Profilin and a nanobody: swaps around Trp3, Trp30 and Tyr130

This binding site asks two things of a binder at once. Large aromatic residues, Trp3, Tyr6, Trp30 and Tyr130, offer broad nonpolar faces that reward close packing. Among them lie groups that need polar partners: the hydroxyls of the tyrosines, the side chain of His98, and the exposed backbone of Leu128 and Gly129. Both ends of the target chain shown here, Met1 and Tyr130, also belong to the site. A side chain that serves one need can easily spoil the other, so the question at each position is which chemistry matters more.

The target is profilin, from Pseudomonas; the sequence may be one domain of the protein. Profilins are best known as small proteins that bind actin. All structures and all outcomes below come from computation, and none has been measured in a laboratory.

Target sequence, profilin: MSWQAYVDNNLVGTGFVSQGAILGLDGSTWASSPGLCIAPDQIKPVADGLAGILDLGELLKKGLTVNFKKYLVVSPPDSKIITGRGYGDGIVITKTKHSIIVGFHYDSMAPGKCASAVEKLADELIELGY

The binder is a nanobody, a single antibody domain that reaches its target mainly through three loops, CDR1, CDR2 and CDR3. Residues are numbered sequentially along each chain, not by an antibody numbering scheme.

Starting nanobody: QVQLVESGGGLVQAGGSLKVSCAASGRTFSDLNFAWFRQAPGKEREFVSGINWLGSTHYADSVKGRFTISRDNTKNTVSLQMDSLKPEDTAVYYCAANDKDKVHILYKEYYDYWGQGTQVTVSS

Co-folded model of the target and the binder:
Amino acid sequence: MSWQAYVDNNLVGTGFVSQGAILGLDGSTWASSPGLCIAPDQIKPVADGLAGILDLGELLKKGLTVNFKKYLVVSPPDSKIITGRGYGDGIVITKTKHSIIVGFHYDSMAPGKCASAVEKLADELIELGY
Amino acid sequence: QVQLVESGGGLVQAGGSLKVSCAASGRTFSDLNFAWFRQAPGKEREFVSGINWLGSTHYADSVKGRFTISRDNTKNTVSLQMDSLKPEDTAVYYCAANDKDKVHILYKEYYDYWGQGTQVTVSS
Repeated sequence: MSWQAYVDNNLVGTGFVSQGAILGLDGSTWASSPGLCIAPDQIKPVADGLAGILDLGELLKKGLTVNFKKYLVVSPPDSKIITGRGYGDGIVITKTKHSIIVGFHYDSMAPGKCASAVEKLADELIELGY
Repeated sequence: QVQLVESGGGLVQAGGSLKVSCAASGRTFSDLNFAWFRQAPGKEREFVSGINWLGSTHYADSVKGRFTISRDNTKNTVSLQMDSLKPEDTAVYYCAANDKDKVHILYKEYYDYWGQGTQVTVSS
């Protein structure tokens, strides 16, 4: 099973994630849904903050820019999962030891199920040594 | 194309130690996952240990705590240190590799590149 198969099947294929991506901690893309452009500059500071390398507080207060869209962070500042709200969609970000998992959802999708899909994939990757 | 060459096999007494090594060439070493598989006579080839491109390790239950896999990205080698060897560890040991785009490293079907194997024999 490839990285792209995990994005397609275990994120988007759940029906609770509109687009998804798996990235390395350096911000490089391992796999993503078509049409996503997640630059390392956008995602690496988030990953560094989740890892405790960087203080996320100021970034979270100002919001996140991912895929050239702004998201207001709505999760607690010490959460292991970052959730954000944009115009007409939401974003969920978490990390594993070696990766970053990003899920997007439309506002019409069930609340929290995108986060659950992202968490489940993170747990699976951790068991596989990622 | 990846070439894998195993070395270090031999005869050892039960309770002894042996280190097998795998030299890899033909592609960027740091972009590869590696595993050791073994095959005893009359048995199917089985997973022993694996190490992904990020350095995370996995062990079959039968060798956990006795075997240690490592990789040296400067020497392009993967090693398996085998301690507390038992007669049931007797097998041909194969080095295997695949590209880092393969997520699973536990199954022989995911490996594209294989060495010729090195014999390990553990006497009672």

In the starting model, CDR2 covers one side of the site. Trp53 packs against the target's Trp3, Trp30 and Tyr130, and Leu54 against Trp30, His98 and Tyr130. The side chain of Ser56 hydrogen-bonds to His98 and to the backbone of Gly129, while His58 hydrogen-bonds to the backbone of Leu128. CDR3 covers the other side: the backbone of Lys100 hydrogen-bonds to Trp3, and Val103 and His104 sit among Met1, Ser2, Trp3, Tyr6, Leu128 and Tyr130. Each variant below is built on the best design so far and compared with it.

The first variant is Leu54Gln + His104Met. In CDR2, Leu54 packs on the target's Trp30, His98 and Tyr130; in CDR3, His104 hydrogen-bonds to Tyr6 and packs on Leu128. The pair is expected to be a much weaker binder, so the starting design stands. The model gives no trustworthy pose, so the new contacts cannot be read. Glutamine probably suits the aromatic surroundings of position 54 poorly because it is polar, but the two swaps cannot be separated here.

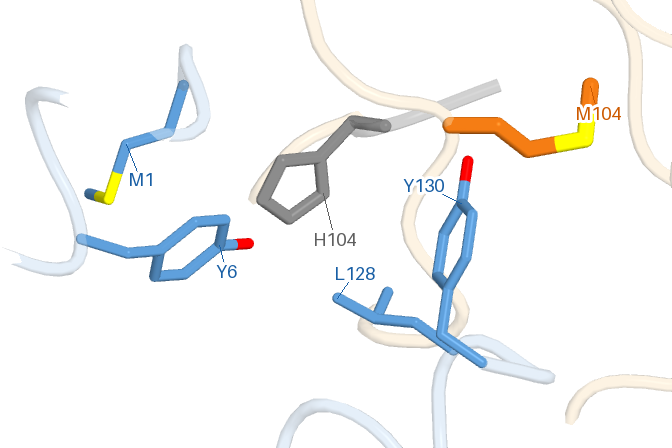
Close-up of His104Met near the target's Met1, Tyr6, Leu128 and Tyr130, with the old side chain in gray, the new one in orange and target residues in blue. In every panel, a dashed line is a polar contact in that particular model; the description keeps to bonds found in a majority of the models.

Next comes Val103Asp in CDR3. Val103 packs on the target's Ser2, Trp3, Tyr6 and Tyr130, and its backbone hydrogen-bonds to Met1 and Tyr130. With this single swap, the variant is expected to be a much weaker binder and is dropped. Its pose is too uncertain to interpret. A likely reason is that aspartate brings a negative charge into a largely nonpolar, aromatic pocket.

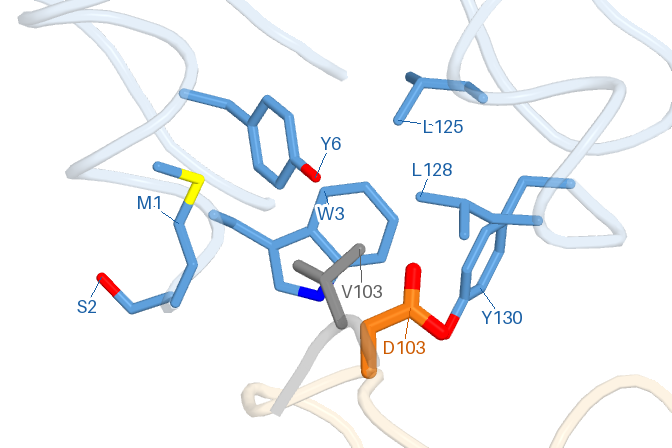
Close-up of Val103Asp, laid onto the earlier design's pose, with the target's Met1, Ser2, Trp3, Tyr6, Leu125, Leu128 and Tyr130.

Asn52Ala tests a CDR2 residue that, in the starting model, only brushes against the target's Leu128, Gly129 and Tyr130. Despite those slight contacts, the variant is expected to be a much weaker binder, and Asn52 stays. No reliable pose emerges to show what changes. Alanine lacks the polar amide of asparagine, which may matter beside exposed backbone, though the light contacts in the model do not by themselves explain so large a loss.

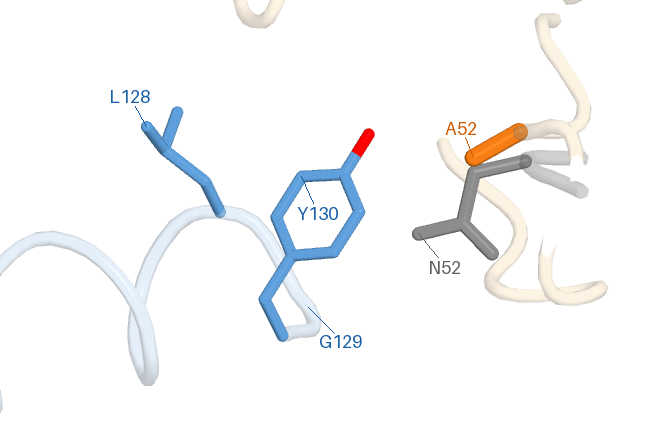
Close-up of Asn52Ala near the target's Leu128, Gly129 and Tyr130.

His104Leu returns to CDR3, where His104 hydrogen-bonds to the target's Tyr6 and packs on Leu128. This variant is expected to be about as strong a binder as the best design so far, and the swap is not carried forward. Leu104 still packs on Leu128 but no longer bonds to Tyr6, and Trp53 loses its packing on Trp3 and Tyr130. Leucine's nonpolar side chain may suit Leu128 well enough to offset what is lost.

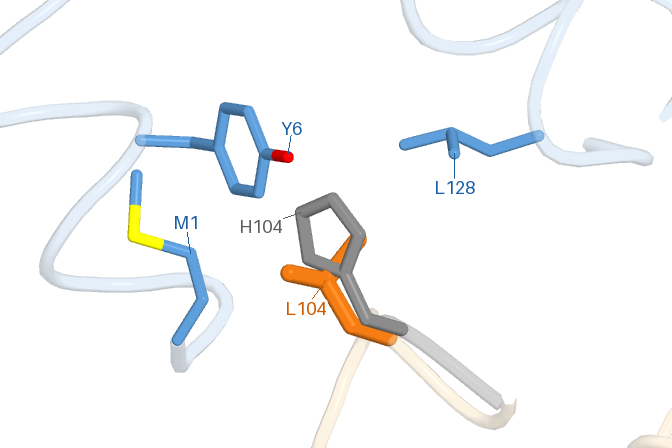
Close-up of His104Leu near the target's Met1, Tyr6 and Leu128.

Val103Pro + Tyr111Leu changes two CDR3 positions. Val103 has the packing and backbone hydrogen bonds described above, while Tyr111 has no steady contact with the target. The pair is expected to be a stronger binder, and both swaps are kept. Pro103 still packs on the target's Ser2, Trp3, Tyr6 and Tyr130, but the backbone hydrogen bonds at this position are gone. Elsewhere, His58 now packs on Leu128 and His104 on Tyr6. Proline is compact and nonpolar, which probably helps it keep the packing, but nothing here shows how much of the gain belongs to Leu111.

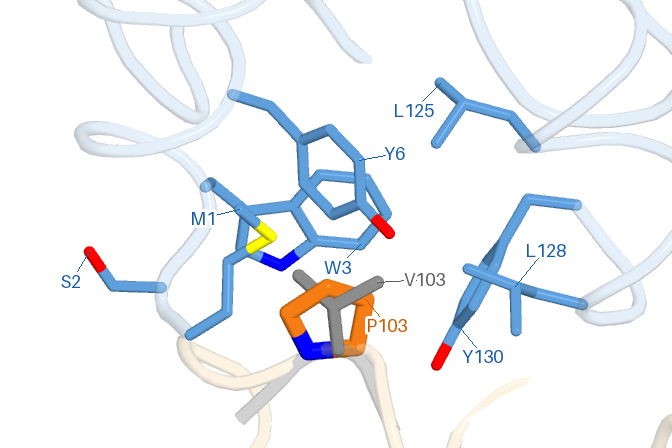
Close-up of Val103Pro with the target's Met1, Ser2, Trp3, Tyr6, Leu125, Leu128 and Tyr130.

Trp53Leu + Leu54Phe alters two neighbors in CDR2. Trp53 packs on the target's Trp3, Trp30 and Tyr130, and Leu54 on Trp30, His98 and Tyr130. Once more the variant is expected to be a stronger binder, and both swaps join the best design so far. Leu53 keeps only the contact with Tyr130, whereas Phe54 touches the same three residues as leucine did. Asn33 in CDR1 gains a hydrogen bond to Tyr130. An aromatic ring at position 54 plausibly suits Trp30 and Tyr130, but the two swaps were not tested apart.

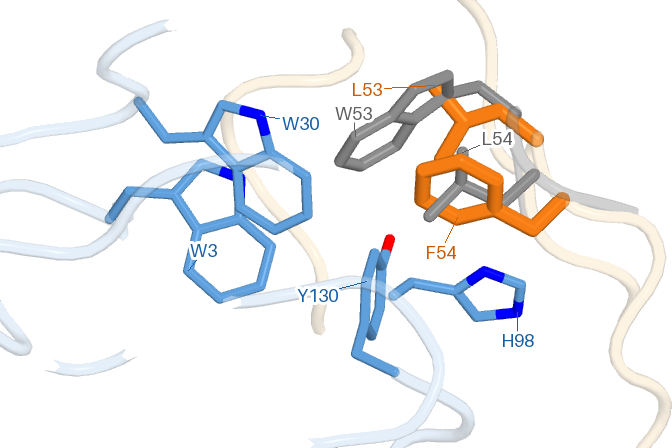
Close-up of Leu54Phe and Trp53Leu with the target's Trp3, Trp30, His98 and Tyr130.

Pro103Leu + His104Phe puts two larger nonpolar side chains side by side in CDR3. In the current model, Pro103 packs on the target's Trp3 and Tyr130, while His104 packs on Met1, Tyr6 and Leu128 and hydrogen-bonds to Tyr6. This variant is expected to be a much weaker binder, so proline and histidine remain. The model does not settle on a dependable pose. The added bulk may fit badly in a crowded part of the site, though either swap could be responsible.

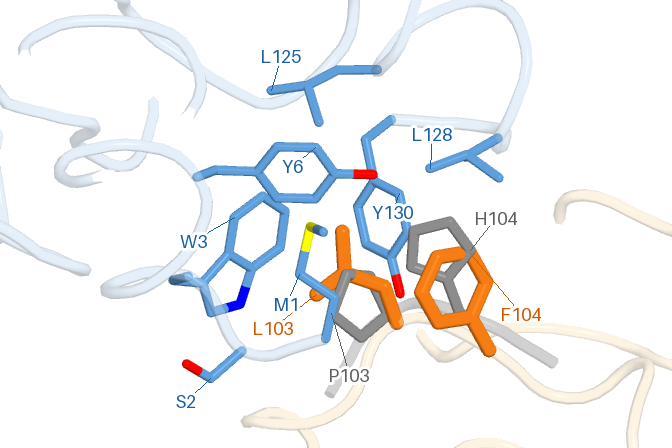
Close-up of Pro103Leu and His104Phe with the target's Met1, Ser2, Trp3, Tyr6, Leu125, Leu128 and Tyr130.

Phe54Thr + Pro103Arg changes both loops. Phe54 packs on the target's Trp30, His98 and Tyr130, and Pro103 on Trp3 and Tyr130. The variant is expected to be a much weaker binder and is set aside, with no clear pose from which to read contacts. Threonine gives up the aromatic ring and arginine adds a positive charge among nonpolar groups; either could contribute, and the pair does not say which does.

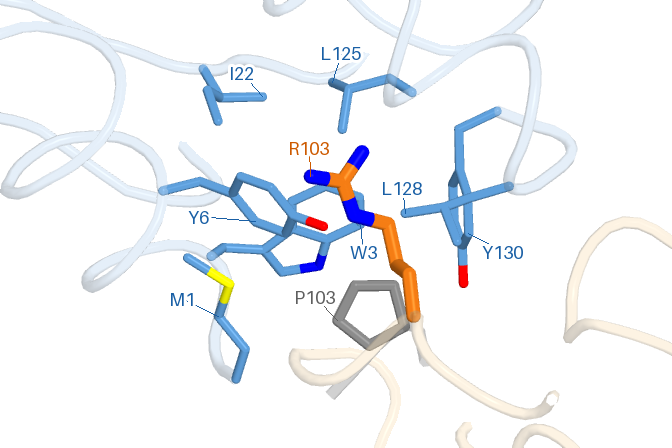
Close-up of Pro103Arg, laid onto the earlier design's pose, with the target's Met1, Trp3, Tyr6, Ile22, Leu125, Leu128 and Tyr130.

Asn52His + Phe54Asp stays within CDR2. By now the side chain of Asn52 hydrogen-bonds to the backbone of the target's Gly129 and packs on Tyr130, and Phe54 packs on Trp30, His98 and Tyr130. Here too the variant is expected to be a much weaker binder, and neither swap is kept. Its binding pose remains unresolved. Aspartate replaces a nonpolar ring with a charge beside Trp30 and Tyr130, a probable cost, but the histidine may also do harm.

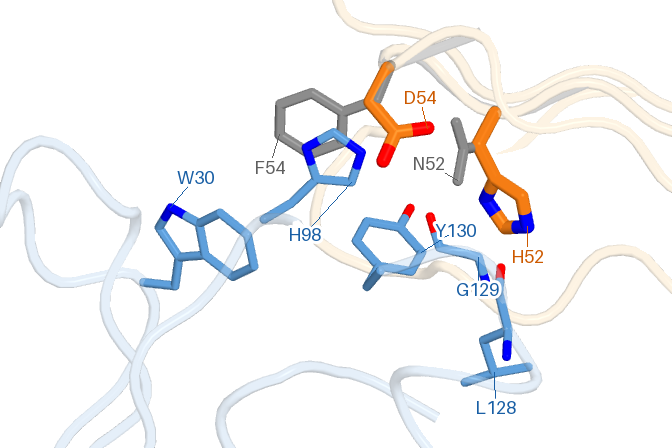
Close-up of Asn52His and Phe54Asp, laid onto the earlier design's pose, with the target's Trp30, His98, Leu128, Gly129 and Tyr130.

Phe54Leu + Ser56Thr makes two milder changes in the same loop. Phe54 has the contacts just described; the side chain of Ser56 hydrogen-bonds to the backbone of the target's Gly129 and packs on that residue. Mild or not, the pair is expected to be a much weaker binder. Thr56 keeps both contacts of serine, while Leu54 packs on His98 and Tyr130 but no longer on Trp30. Asn52 shifts its hydrogen bond from the backbone of Gly129 to that of Leu128, Leu53 loses Tyr130, and His104 loses its hydrogen bond to Tyr6, while Leu106 gains packing on Leu128. The smaller, non-aromatic leucine may cover Trp30 less well, although threonine's share is unknown.

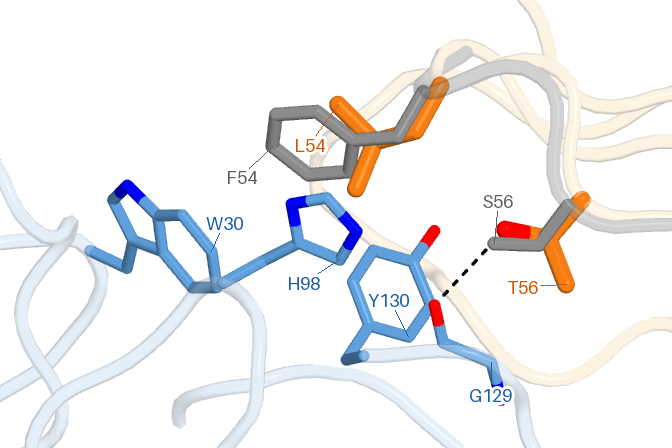
Close-up of Phe54Leu and Ser56Thr with the target's Trp30, His98, Gly129 and Tyr130.

Asn33Asp + Asp101Glu pairs a CDR1 swap with one in CDR3. Asn33 hydrogen-bonds to the target's Tyr130, and Asp101 forms a backbone-to-backbone hydrogen bond with Trp3. The variant is expected to be a much weaker binder, and both original residues stay. No pose is firm enough to inspect. Asp33 introduces a charge where a neutral amide sat, which may disturb the contact with Tyr130, but the longer Glu101 cannot be ruled out as the cause.

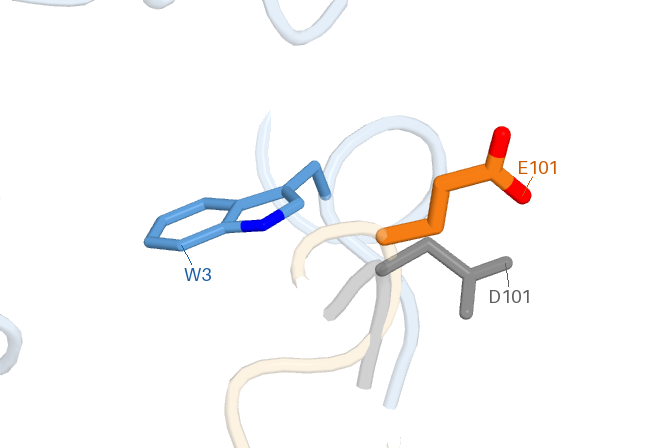
Close-up of Asp101Glu near the target's Trp3.

Asp112Glu concerns a CDR3 residue with no steady contact with the target. The variant is expected to be about as strong a binder as the best design so far, and aspartate is retained. Glu112 makes no steady contact either. The swap keeps the negative charge and only lengthens the side chain, which fits the lack of a clear effect.

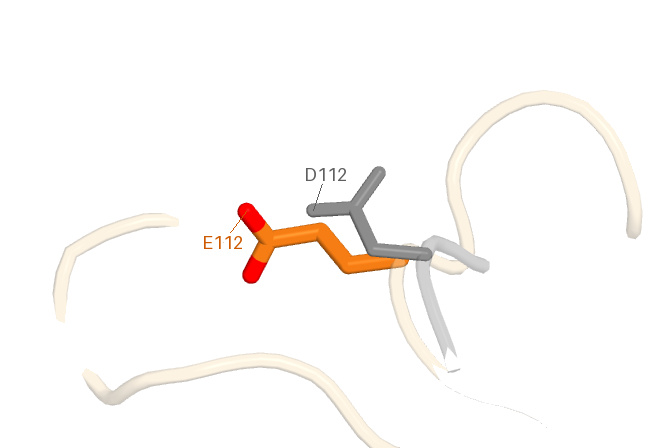
Close-up of Asp112Glu, with no target residue close enough to be drawn.

Asn33Thr + Phe54Arg again joins CDR1 and CDR2. Asn33 hydrogen-bonds to the target's Tyr130; Phe54 packs on Trp30, His98 and Tyr130. Together the swaps are expected to give a much weaker binder, and they go no further. The contacts cannot be judged without a believable pose. Arginine swaps a nonpolar ring for a long, positively charged chain, a likely problem here, while the effect of threonine alone stays open.

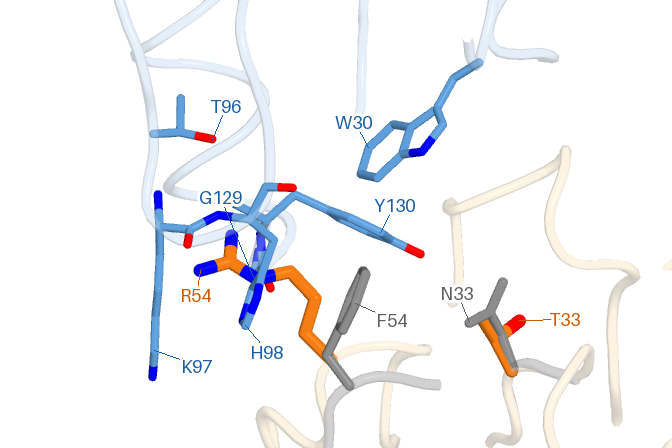
Close-up of Phe54Arg and Asn33Thr, laid onto the earlier design's pose, with the target's Trp30, Thr96, Lys97, His98, Gly129 and Tyr130.

Asn52Tyr is a single swap at the CDR2 residue that hydrogen-bonds to the backbone of the target's Gly129 and packs on Tyr130. It is expected to make a much weaker binder, so asparagine holds its place. The model offers no secure view of the new side chain. Tyrosine is far larger than asparagine and probably does not fit the space that the small amide fills.

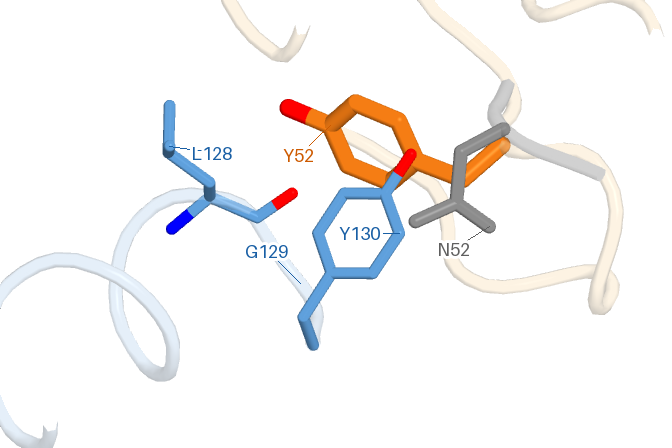
Close-up of Asn52Tyr, laid onto the earlier design's pose, with the target's Leu128, Gly129 and Tyr130.

Asn52Gly + Tyr110Phe removes the side chain at position 52 and the hydroxyl at position 110. Asn52 has the same contacts as before, and Tyr110, in CDR3, just grazes the target's Met1. The variant is expected to be a much weaker binder and is not adopted; its pose is again unclear. Glycine has no side chain with which to replace the hydrogen bond to Gly129, a likely part of the loss, though the phenylalanine was not tested alone.

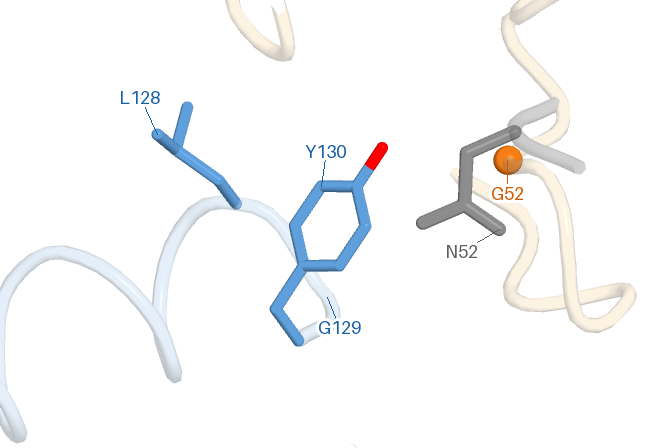
Close-up of Asn52Gly near the target's Leu128, Gly129 and Tyr130.

Asn52Ser + His104Phe combines a smaller polar residue in CDR2 with an aromatic one in CDR3. Asn52 bonds to the backbone of the target's Gly129 and packs on Tyr130; His104 packs on Met1, Tyr6 and Leu128 and hydrogen-bonds to Tyr6. This variant, too, is expected to be a much weaker binder, leaving the best design so far unchanged. There is no sound pose to examine. Serine is polar but shorter than asparagine, so it may not reach the same partners; the phenylalanine's part is unresolved.

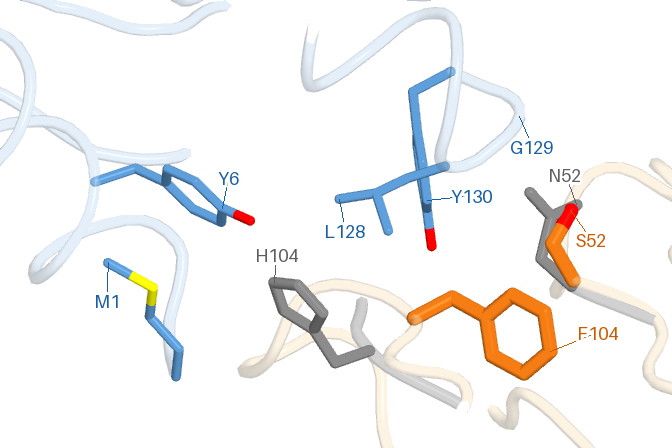
Close-up of His104Phe and Asn52Ser, laid onto the earlier design's pose, with the target's Met1, Tyr6, Leu128, Gly129 and Tyr130.

Tyr107Lys changes a CDR3 residue that has no steady contact with the target. The variant is expected to be a much stronger binder, and Lys107 is carried forward. Lysine makes no steady contact itself. Nearby, Leu106 gains packing on the target's Leu128, while His104 loses both its hydrogen bond to Tyr6 and its packing there. These mixed changes do not explain so large a predicted gain.

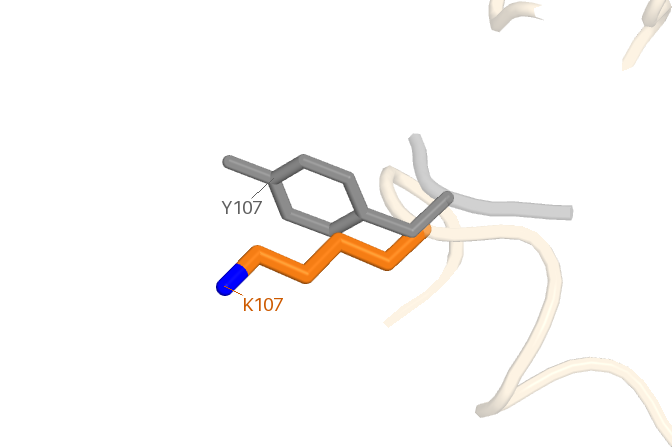
Close-up of Tyr107Lys, with no target residue close enough to be drawn.

Phe54Trp keeps an aromatic side chain in CDR2 but enlarges it. Phe54 packs on the target's Trp30, His98 and Tyr130. The variant is expected to be a much weaker binder, and phenylalanine stays. Trp54 packs on the same three residues, so the contacts do not account for the loss; the larger ring system may simply fit less well.

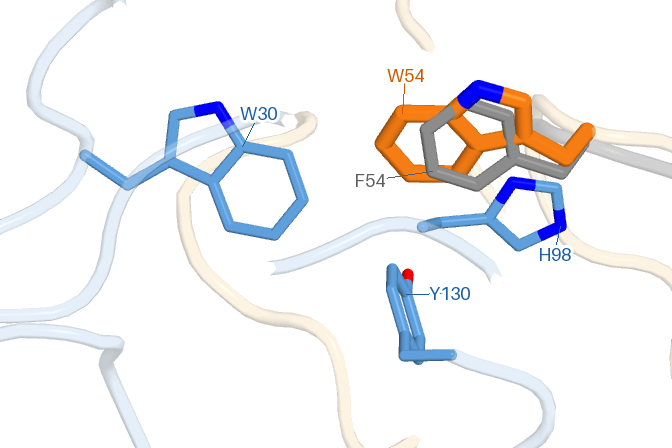
Close-up of Phe54Trp with the target's Trp30, His98 and Tyr130.

The best design overall is therefore the one carrying Trp53Leu, Leu54Phe, Val103Pro, Tyr107Lys and Tyr111Leu. It is expected to be a much stronger binder than the starting nanobody, and its modelled interface is a confident one.

Final nanobody: QVQLVESGGGLVQAGGSLKVSCAASGRTFSDLNFAWFRQAPGKEREFVSGINLFGSTHYADSVKGRFTISRDNTKNTVSLQMDSLKPEDTAVYYCAANDKDKPHILKKEYLDYWGQGTQVTVSS

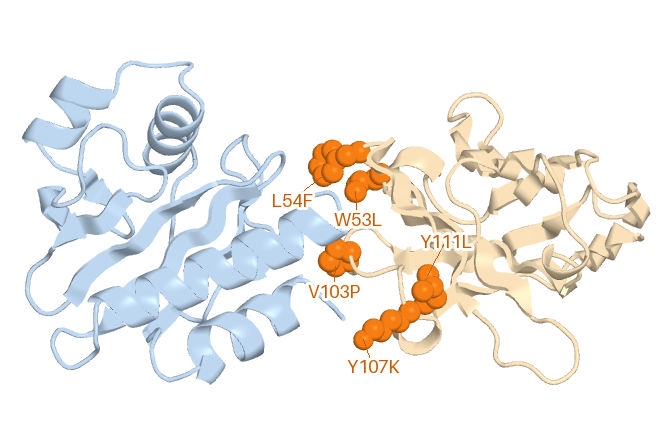
The whole final complex, with the target in pale blue, the binder in pale orange and the side chains that differ from the start as orange spheres.

What this target wants, as far as the predictions go, is a nonpolar core framed by well-placed polar groups. At position 54 they favor phenylalanine against Trp30, His98 and Tyr130. Tryptophan alone is predicted to weaken binding, as are the pairs that bring in leucine, threonine, aspartate or arginine, so both ring and size seem to matter. Phenylalanine itself arrived together with Leu53, however, and their shares of the gain are unknown.

Position 52 favors asparagine, a small amide that can bond to the backbone of Gly129. Alanine and tyrosine each fail alone in the predictions, and histidine, glycine and serine fail in pairs. At 103, a compact nonpolar residue looks best among Ser2, Trp3, Tyr6 and Tyr130: aspartate alone is predicted to be very costly, while proline gained alongside Leu111. Leucine and arginine there were tried only in losing pairs.

The predictions also support keeping Asn33 for Tyr130, Ser56 for the backbone of Gly129, and His58 for the backbone of Glu127 and packing on Leu128, though the evidence from swaps at 33 and 56 is only from pairs, and 58 was never changed. The backbones of Lys100 and Asp101 hold Trp3, so the loop's shape there probably matters as well as its side chains. Position 104 needs packing on Leu128 more clearly than a bond to Tyr6, since leucine was predicted to do about as well as histidine in the starting design.

The main things to avoid are charge in the aromatic pocket, extra bulk at 52 or 54, and the loss of the amide at 52. Residues away from the target deserve attention too: Lys107 brought a large predicted gain without touching it, for reasons the contacts leave open.